# Substitutions in a minibinder against a Flavobacteriaceae ATPase

Our target was an ATPase from a Flavobacteriaceae bacterium, possibly just one domain of it.

Target sequence: MFVDGVCGMCEKRIESNCLATKGIKLADWNKENRMLKVIFNEKKISLEQIHKKIASIGHDTKLETAPDEAYNNLYMCCKYRDEEVVKNHQ

Starting minibinder: GPEEAYYSDEEAIARLSPELQMKAGRQAAVRYLRDPRSEEAADLLRVIRYSAREHGRRTGRSARDVLREIWRLARREVRQ

Co-folded model of the target and the binder:
Amino acid sequence: MFVDGVCGMCEKRIESNCLATKGIKLADWNKENRMLKVIFNEKKISLEQIHKKIASIGHDTKLETAPDEAYNNLYMCCKYRDEEVVKNHQ
Amino acid sequence: GPEEAYYSDEEAIARLSPELQMKAGRQAAVRYLRDPRSEEAADLLRVIRYSAREHGRRTGRSARDVLREIWRLARREVRQ
Repeated sequence: MFVDGVCGMCEKRIESNCLATKGIKLADWNKENRMLKVIFNEKKISLEQIHKKIASIGHDTKLETAPDEAYNNLYMCCKYRDEEVVKNHQ
Repeated sequence: GPEEAYYSDEEAIARLSPELQMKAGRQAAVRYLRDPRSEEAADLLRVIRYSAREHGRRTGRSARDVLREIWRLARREVRQ
């Protein structure tokens, strides 16, 4: 699934948040293509709930837009909506 | 995304690439080290063991050697 982000701090943040949720066995976010691979128990959590949880901590997905307040609380290096931040990590 | 099928932990780990089998084991080990008294501790230990076994089968390494590597990497991560 697509999860917007920039850097290795974003990777740690996204993965740690996912893994704090019961039912997730693997969270692997690739900063190069911004794709998240998750292995999860569908009896404990749905893919829709995973999208909402990731957006709630400030990271846009294809299905859920992060609230501005959550986005604004990200570290400066994780401000993926800012094109200058994105360019500086390429 | 996964179908409705519910995988056992072993089946889920076995379907991963060797690189992701190591990552799953390391993620479980880090979570265990940070809260070994959690209600999830037994499940985390099971994921660690399955990851080591399956990675070893895929790479020709003993499960014991893979397990030692998983724990060493996880301890390093927790200390940082």

Every structure and every verdict on binding here was computed, not measured.

## 1. E3K + L20N + K23R

Given E3K + L20N + K23R, the binder was predicted to bind far less strongly, and no reliable complex emerged. Binder Glu3 had made no lasting contact, but Leu20 had rested on target Asp28 and Lys37, and Lys23 had formed salt bridges with target Glu11, Glu15 and Asp28. Disturbing those two seems the likelier cause, though we could not separate the substitutions.

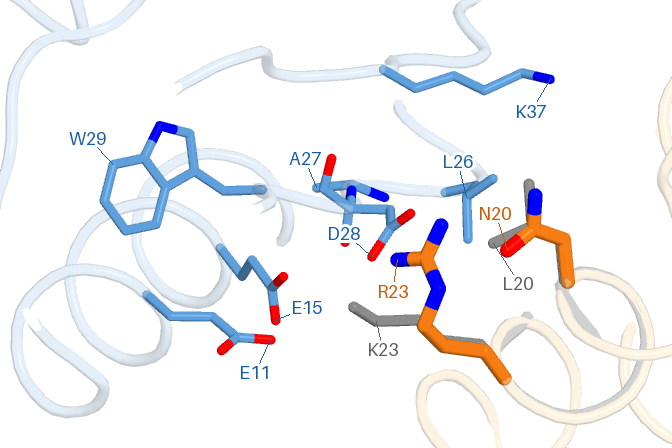
K23R and L20N are laid onto the earlier pose near target Glu11, Glu15, Asp28 and Lys37, with old side chains gray, new ones orange and target residues blue. Each close-up shows one of several predicted models, with close polar atoms joined by dashes; only those that persist from model to model count as bonds in the text.

## 2. E3G + L44H

Predicted binding rose with E3G + L44H, and this became the working design. The binder's new Gly3 only grazed target Val38 and Phe40, while His44, like the leucine before it, made no steady contact. Elsewhere, binder Ala24 settled against target Leu26, and binder Glu40 paired with target Lys44. The benefit may therefore have been indirect.

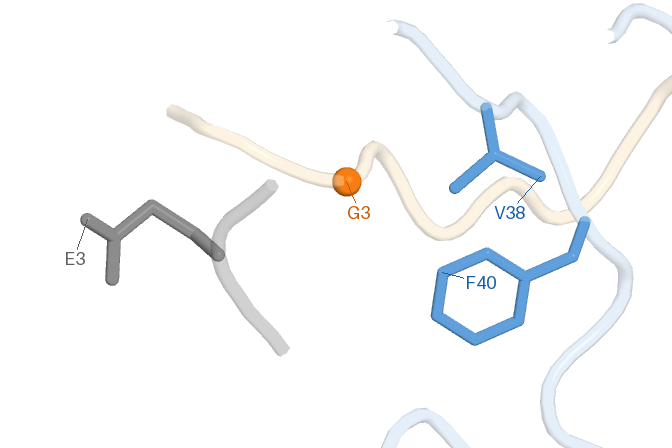
E3G is shown by target Val38 and Phe40, with the old binder laid onto the new pose.

## 3. A12I + Q27R + R31Y

A12I + Q27R + R31Y was a probable impairment, and a large one, leaving no trustworthy pose. Binder Ala12 had touched target Ile39. Binder Gln27 and Arg31 had both leaned on target Leu19 while hydrogen bonding to the target's backbone, Gln27 at Ala27 and Arg31 at Leu19, Thr21 and Ile24. Such bonds demand the right reach and angle, which the replacements may have lacked.

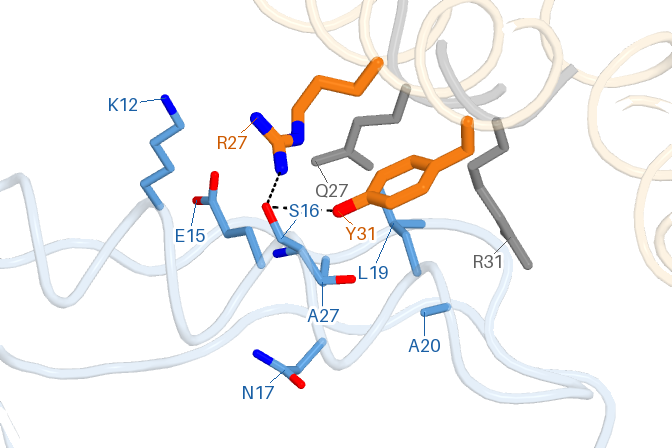
Q27R and R31Y are shown near target Glu15, Leu19, Ala20 and Ala27.

## 4. A24D + R31M

By prediction, A24D + R31M made the binder bind much worse, again without a dependable pose. Aspartate put a charge where binder Ala24 had met the nonpolar target Leu26. Methionine kept a long side chain at binder position 31 but could not donate arginine's hydrogen bonds. Either might have been enough.

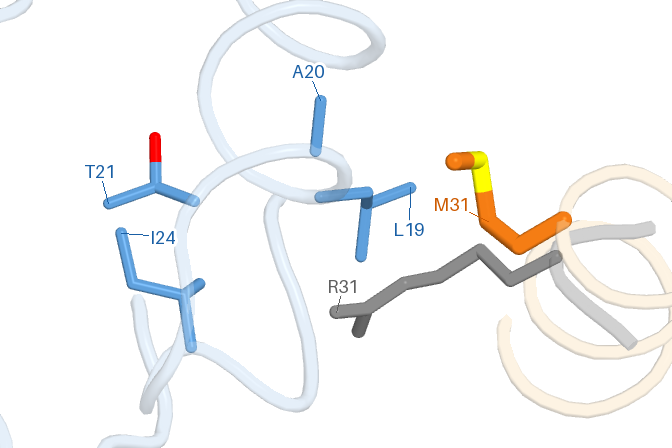
R31M is shown beside target Leu19, Ala20, Thr21 and Ile24.

## 5. L16E

With L16E in place, the binder roughly matched the working design in predicted binding, and we kept the leucine. Binder Leu16 had lain against target Leu26 and Ile39. Glutamate held on to Ile39, gave up Leu26, and both packed and formed a salt bridge with target Lys37. Binder Asp9 also settled onto target Lys25. The gains plausibly offset the lost hydrophobic contact.

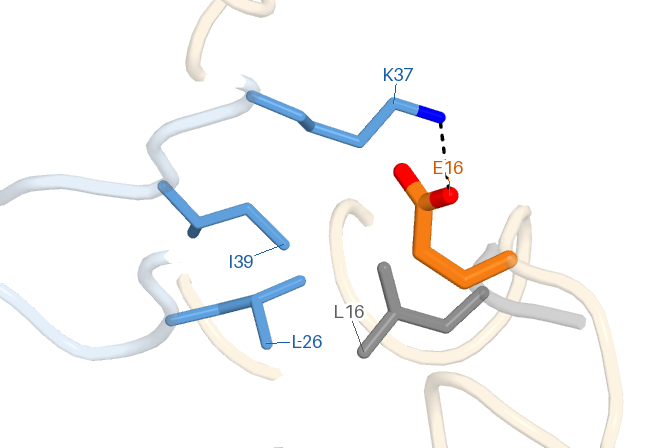
L16E is shown among target Leu26, Lys37 and Ile39.

## 6. A12N

Carrying A12N, the binder was expected to bind about as strongly as before, so Ala12 stayed. The asparagine rested on target Ile39 just as the alanine had, although the pose shifted. This spot apparently had room for a somewhat larger, polar side chain but offered no reward for it.

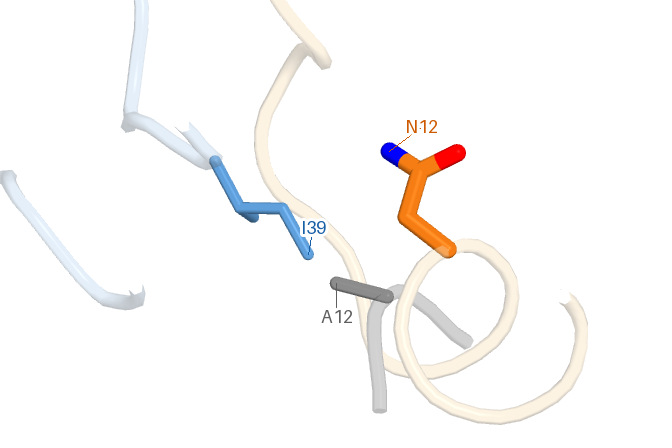
A12N is shown next to target Ile39.

## 7. E4D

Modelled binding stayed level with E4D, which was not retained. Binder Glu4, in a loop near the chain's start, had formed a salt bridge with target Lys37 and backbone hydrogen bonds with target Val38 and Phe40. The shorter aspartate kept no steady contact. That so much could go at no clear cost suggests this loop contributed little.

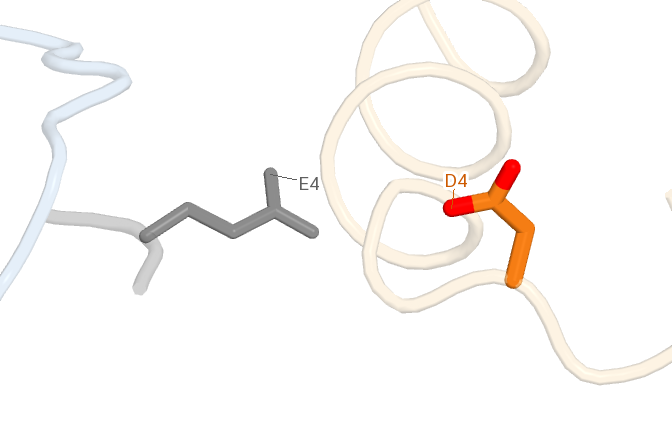
E4D is shown with the old binder laid onto the new pose and no target residue close enough to draw.

## 8. D9W

D9W came out as a probable improvement and entered the working design. Asp9, in the binder's first helix, had only brushed target Lys25, whereas tryptophan packed against it. Binder Leu16 also gained contact with target Lys37. A lysine has a long hydrocarbon stem beneath its charge, and a broad aromatic ring may have covered that surface better than a short acid could.

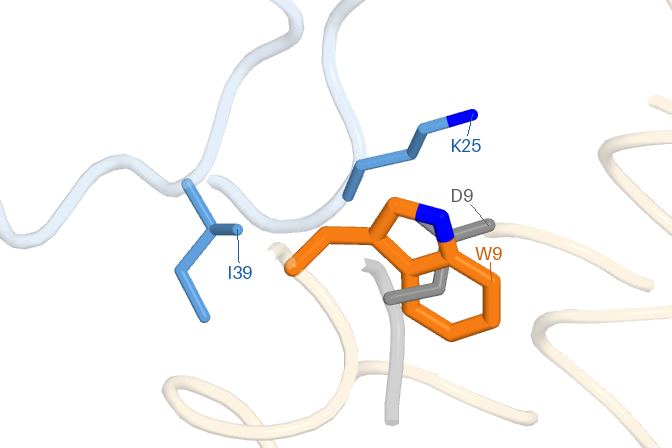
D9W is shown near target Lys25 and Ile39, with the old binder laid onto the new pose.

## 9. L67A + L73E

L67A + L73E made the binder bind no differently, as far as the predictions could tell, and the pair was set aside. Both positions lay in the binder's fourth helix, and neither had a steady hold on the target before or after, which fits the lack of effect.

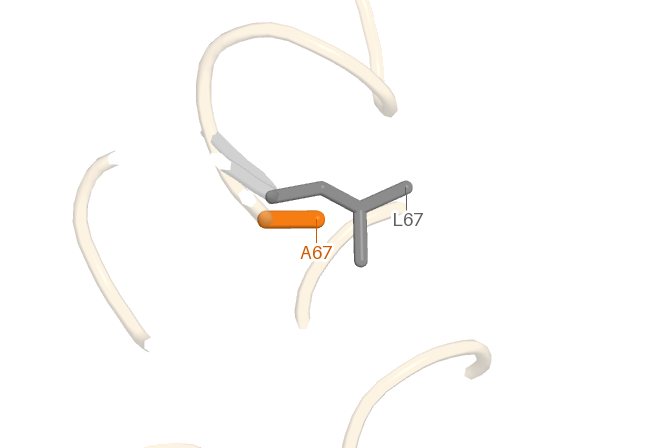
L67A is shown with no target residue near enough to draw.

## 10. W9Y + K23R + A24Y

With W9Y + K23R + A24Y, the binder was predicted to fall far short of the working design and could not be placed with confidence. Binder Trp9 had covered target Lys25, Lys23 had engaged the target's acidic cluster, and Ala24 had fitted against target Leu26. Tyrosine may have been too bulky at position 24. K23R had now appeared in two collapsed variants, but never alone, so it remained only a suspect.

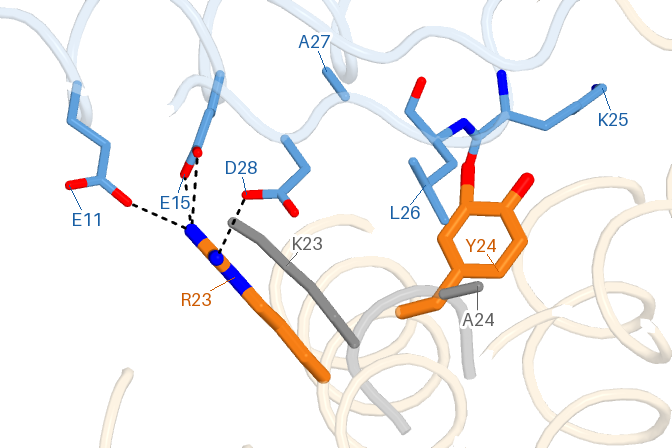
K23R and A24Y are shown near target Glu11, Glu15, Leu26 and Asp28.

## 11. L20D

With the single substitution L20D, the binder was predicted to bind far less strongly. Leu20, in its second helix, had lain across target Asp28 and Lys37. Aspartate gained a salt bridge to Lys37 but brought a negative charge close to Asp28. Repulsion and lost packing probably outweighed the new pairing: a charge has to suit all of its neighbors.

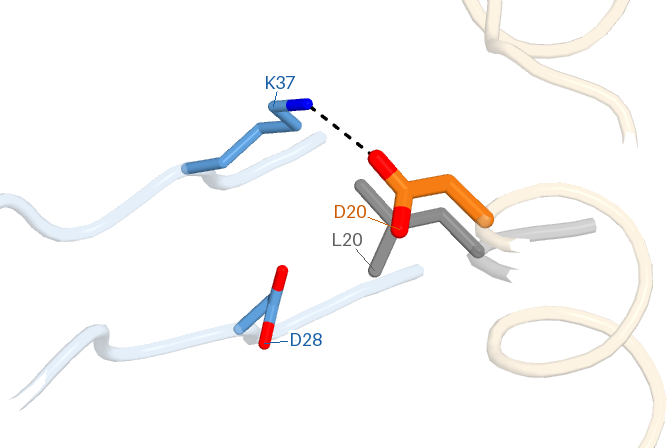
L20D is shown beside target Asp28 and Lys37.

## 12. Y50A + L67A + V78A

Computed binding rose with Y50A + L67A + V78A, and all three were carried forward. None of these positions, in the binder's third and fourth helices, made steady contact with the target before or after. The contacts did not explain the gain.

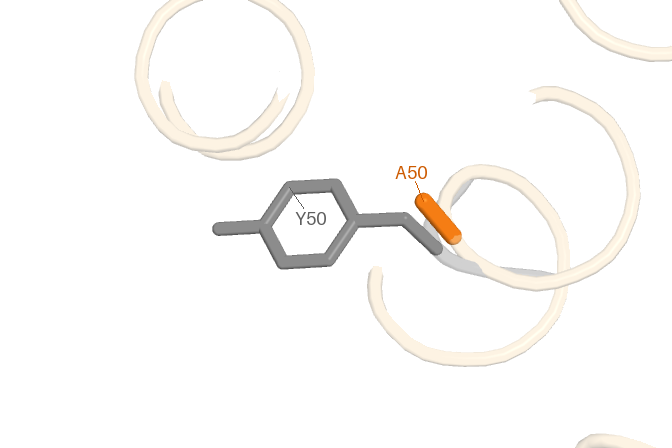
Y50A is shown with no target residue within drawing range.

## 13. Y7R + L20F + D43E

Y7R + L20F + D43E amounted to a probable impairment. Binder position 7 stayed free of the target. Phe20 lay on target Asp28 and Lys37 as leucine had, and binder Glu43 kept aspartate's salt bridges to target Lys25 and Lys44 while adding packing on Lys25. Binder Arg31 even gained a hydrogen bond to the backbone of target Leu19. The larger side chains may have fitted less well, but the contacts revealed no clear cause.

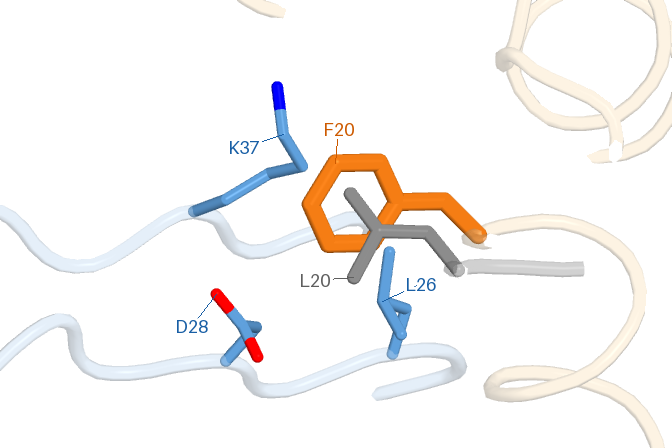
L20F is shown near target Leu26, Asp28 and Lys37.

## 14. Q27L

Q27L made the binder bind much worse in the prediction. Leucine preserved the packing on target Leu19 but, lacking glutamine's amide, lost the hydrogen bond to the backbone of target Ala27. Binder Lys23 also lost its salt bridge to target Glu11. We can infer that Gln27 helped fix the second helix in position, which nonpolar contact alone could not do.

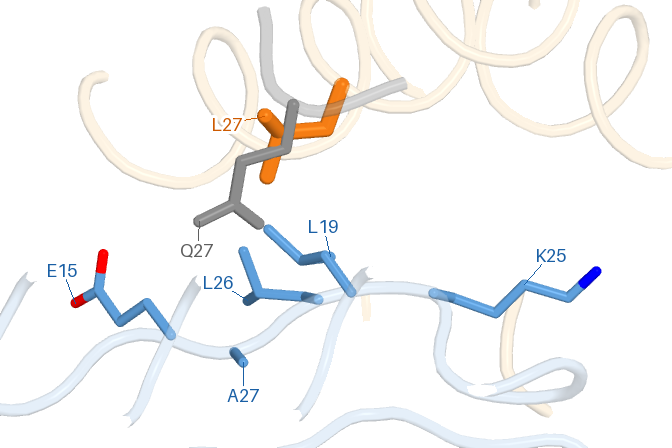
Q27L is shown near target Glu15, Leu19 and Ala27.

## 15. Y7R + E40I + A42R

With Y7R + E40I + A42R in place, the binder outperformed the working design in predicted binding and replaced it. Neither new arginine made steady contact. Binder Ile40 gave up glutamate's salt bridge to target Lys44, kept the packing on Lys22 and reached Ala20. Binder Trp9, Arg31 and His44 gained packing on target Asn41, Ala20 and Leu19, respectively, while Arg31 lost its hydrogen bond to the backbone of target Ile24. Broader packing may explain the gain, though no substitution was tested alone.

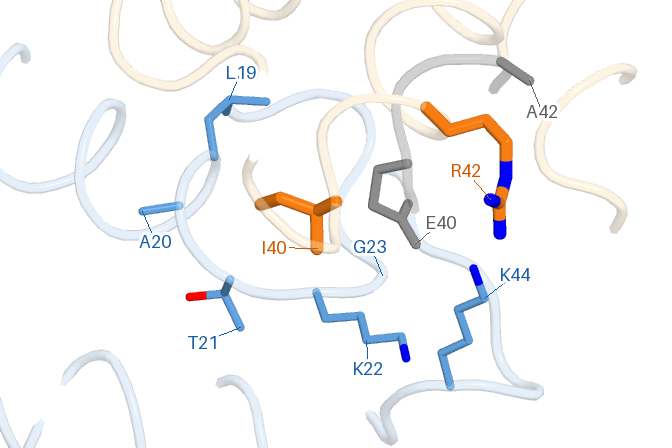
E40I and A42R are shown near target Leu19, Ala20, Lys22 and Lys44.

## 16. L16H

Given L16H, the binder was expected to bind less strongly, so Leu16 remained. Histidine still touched target Lys37 and Ile39 but lost Leu26. Glutamate had lost that same contact in an earlier design without a clear penalty, but it had formed a salt bridge with Lys37. Histidine apparently offered no such compensation.

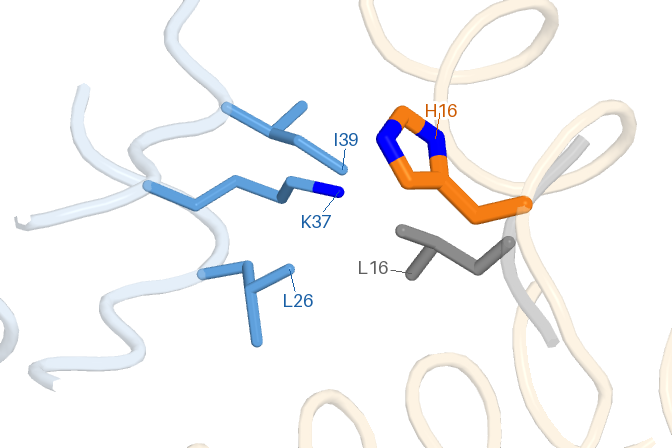
L16H is shown among target Leu26, Lys37 and Ile39.

## 17. R7Y + I13T + E39K

Predicted binding dropped sharply with R7Y + I13T + E39K, and the variant was discarded. Binder Tyr7 found target Lys43, binder Ala5 met target Phe40 and Glu42, and binder Tyr6 met target Lys25. However, binder positions 13 and 39 lost their light touches on target Ile39 and Lys22. Binder Trp9 also left target Asn41, and binder Ala12 left Ile39. The new loop contacts seemingly failed to repay a loosened first helix, even though binder Arg46 was no longer close to the like charge of target Lys44.

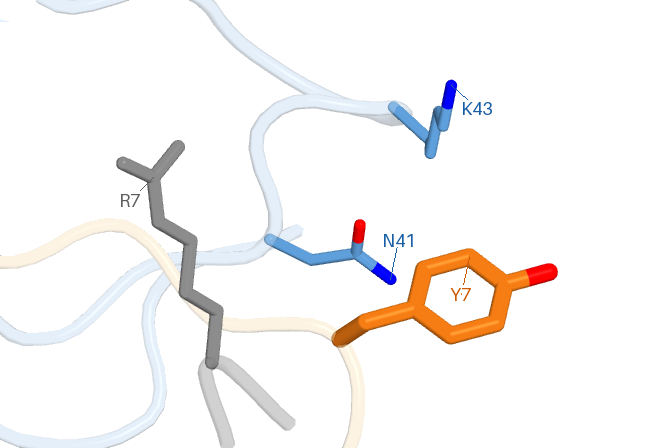
R7Y is shown near target Asn41 and Lys43, with the old binder laid onto the new pose.

## What the predictions favored

The best design was variant 15, which carried E3G + Y7R + D9W + E40I + A42R + L44H + Y50A + L67A + V78A. It was predicted to bind far better than the start, with a confidently modelled interface.

Final sequence: GPGEAYRSWEEAIARLSPELQMKAGRQAAVRYLRDPRSEIARDHLRVIRASAREHGRRTGRSARDVAREIWRLARREARQ

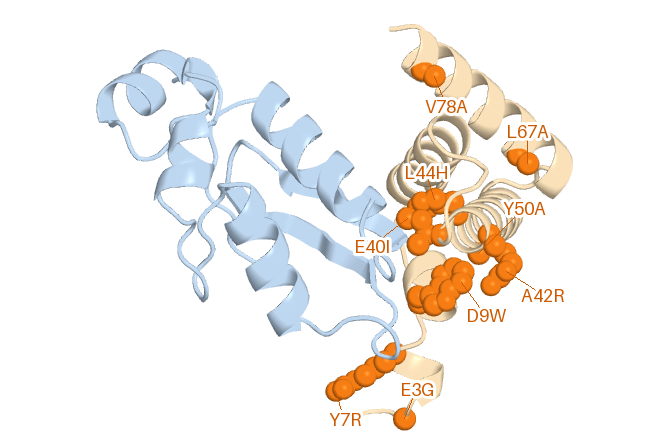
The final complex is shown with the target pale blue, the binder pale orange and side chains that differ from the start as orange spheres.

At the center, the predictions favored keeping the binder's second helix as it began. That meant a neutral leucine at 20 over target Asp28 and Lys37, a lysine at 23 facing target Glu11, Glu15 and Asp28, and a glutamine at 27 bonding to the backbone of target Ala27. A small Ala24 against target Leu26 and Arg31 against target Leu19 and Ala20 completed the set. The evidence was firmest for positions 20 and 27, which were substituted singly.

Around that center, the models favored packing: a large aromatic at binder position 9 on target Lys25, and leucine at 16 on target Leu26, Lys37 and Ile39, with glutamate tolerated there. Alanine or asparagine served at 12. From the binder's third helix, the best design set Ile40 on target Ala20 and Lys22, His44 on Leu19 and Val47 on Lys25, with an acidic Asp43 pairing with target Lys25 and Lys44.

The predictions argued against an acid at binder position 20, histidine at 16, and trading the hydrogen bond at 27 for a purely nonpolar contact. More tentatively, they disfavored arginine at 23, bulk or charge at 24, and replacing Arg31.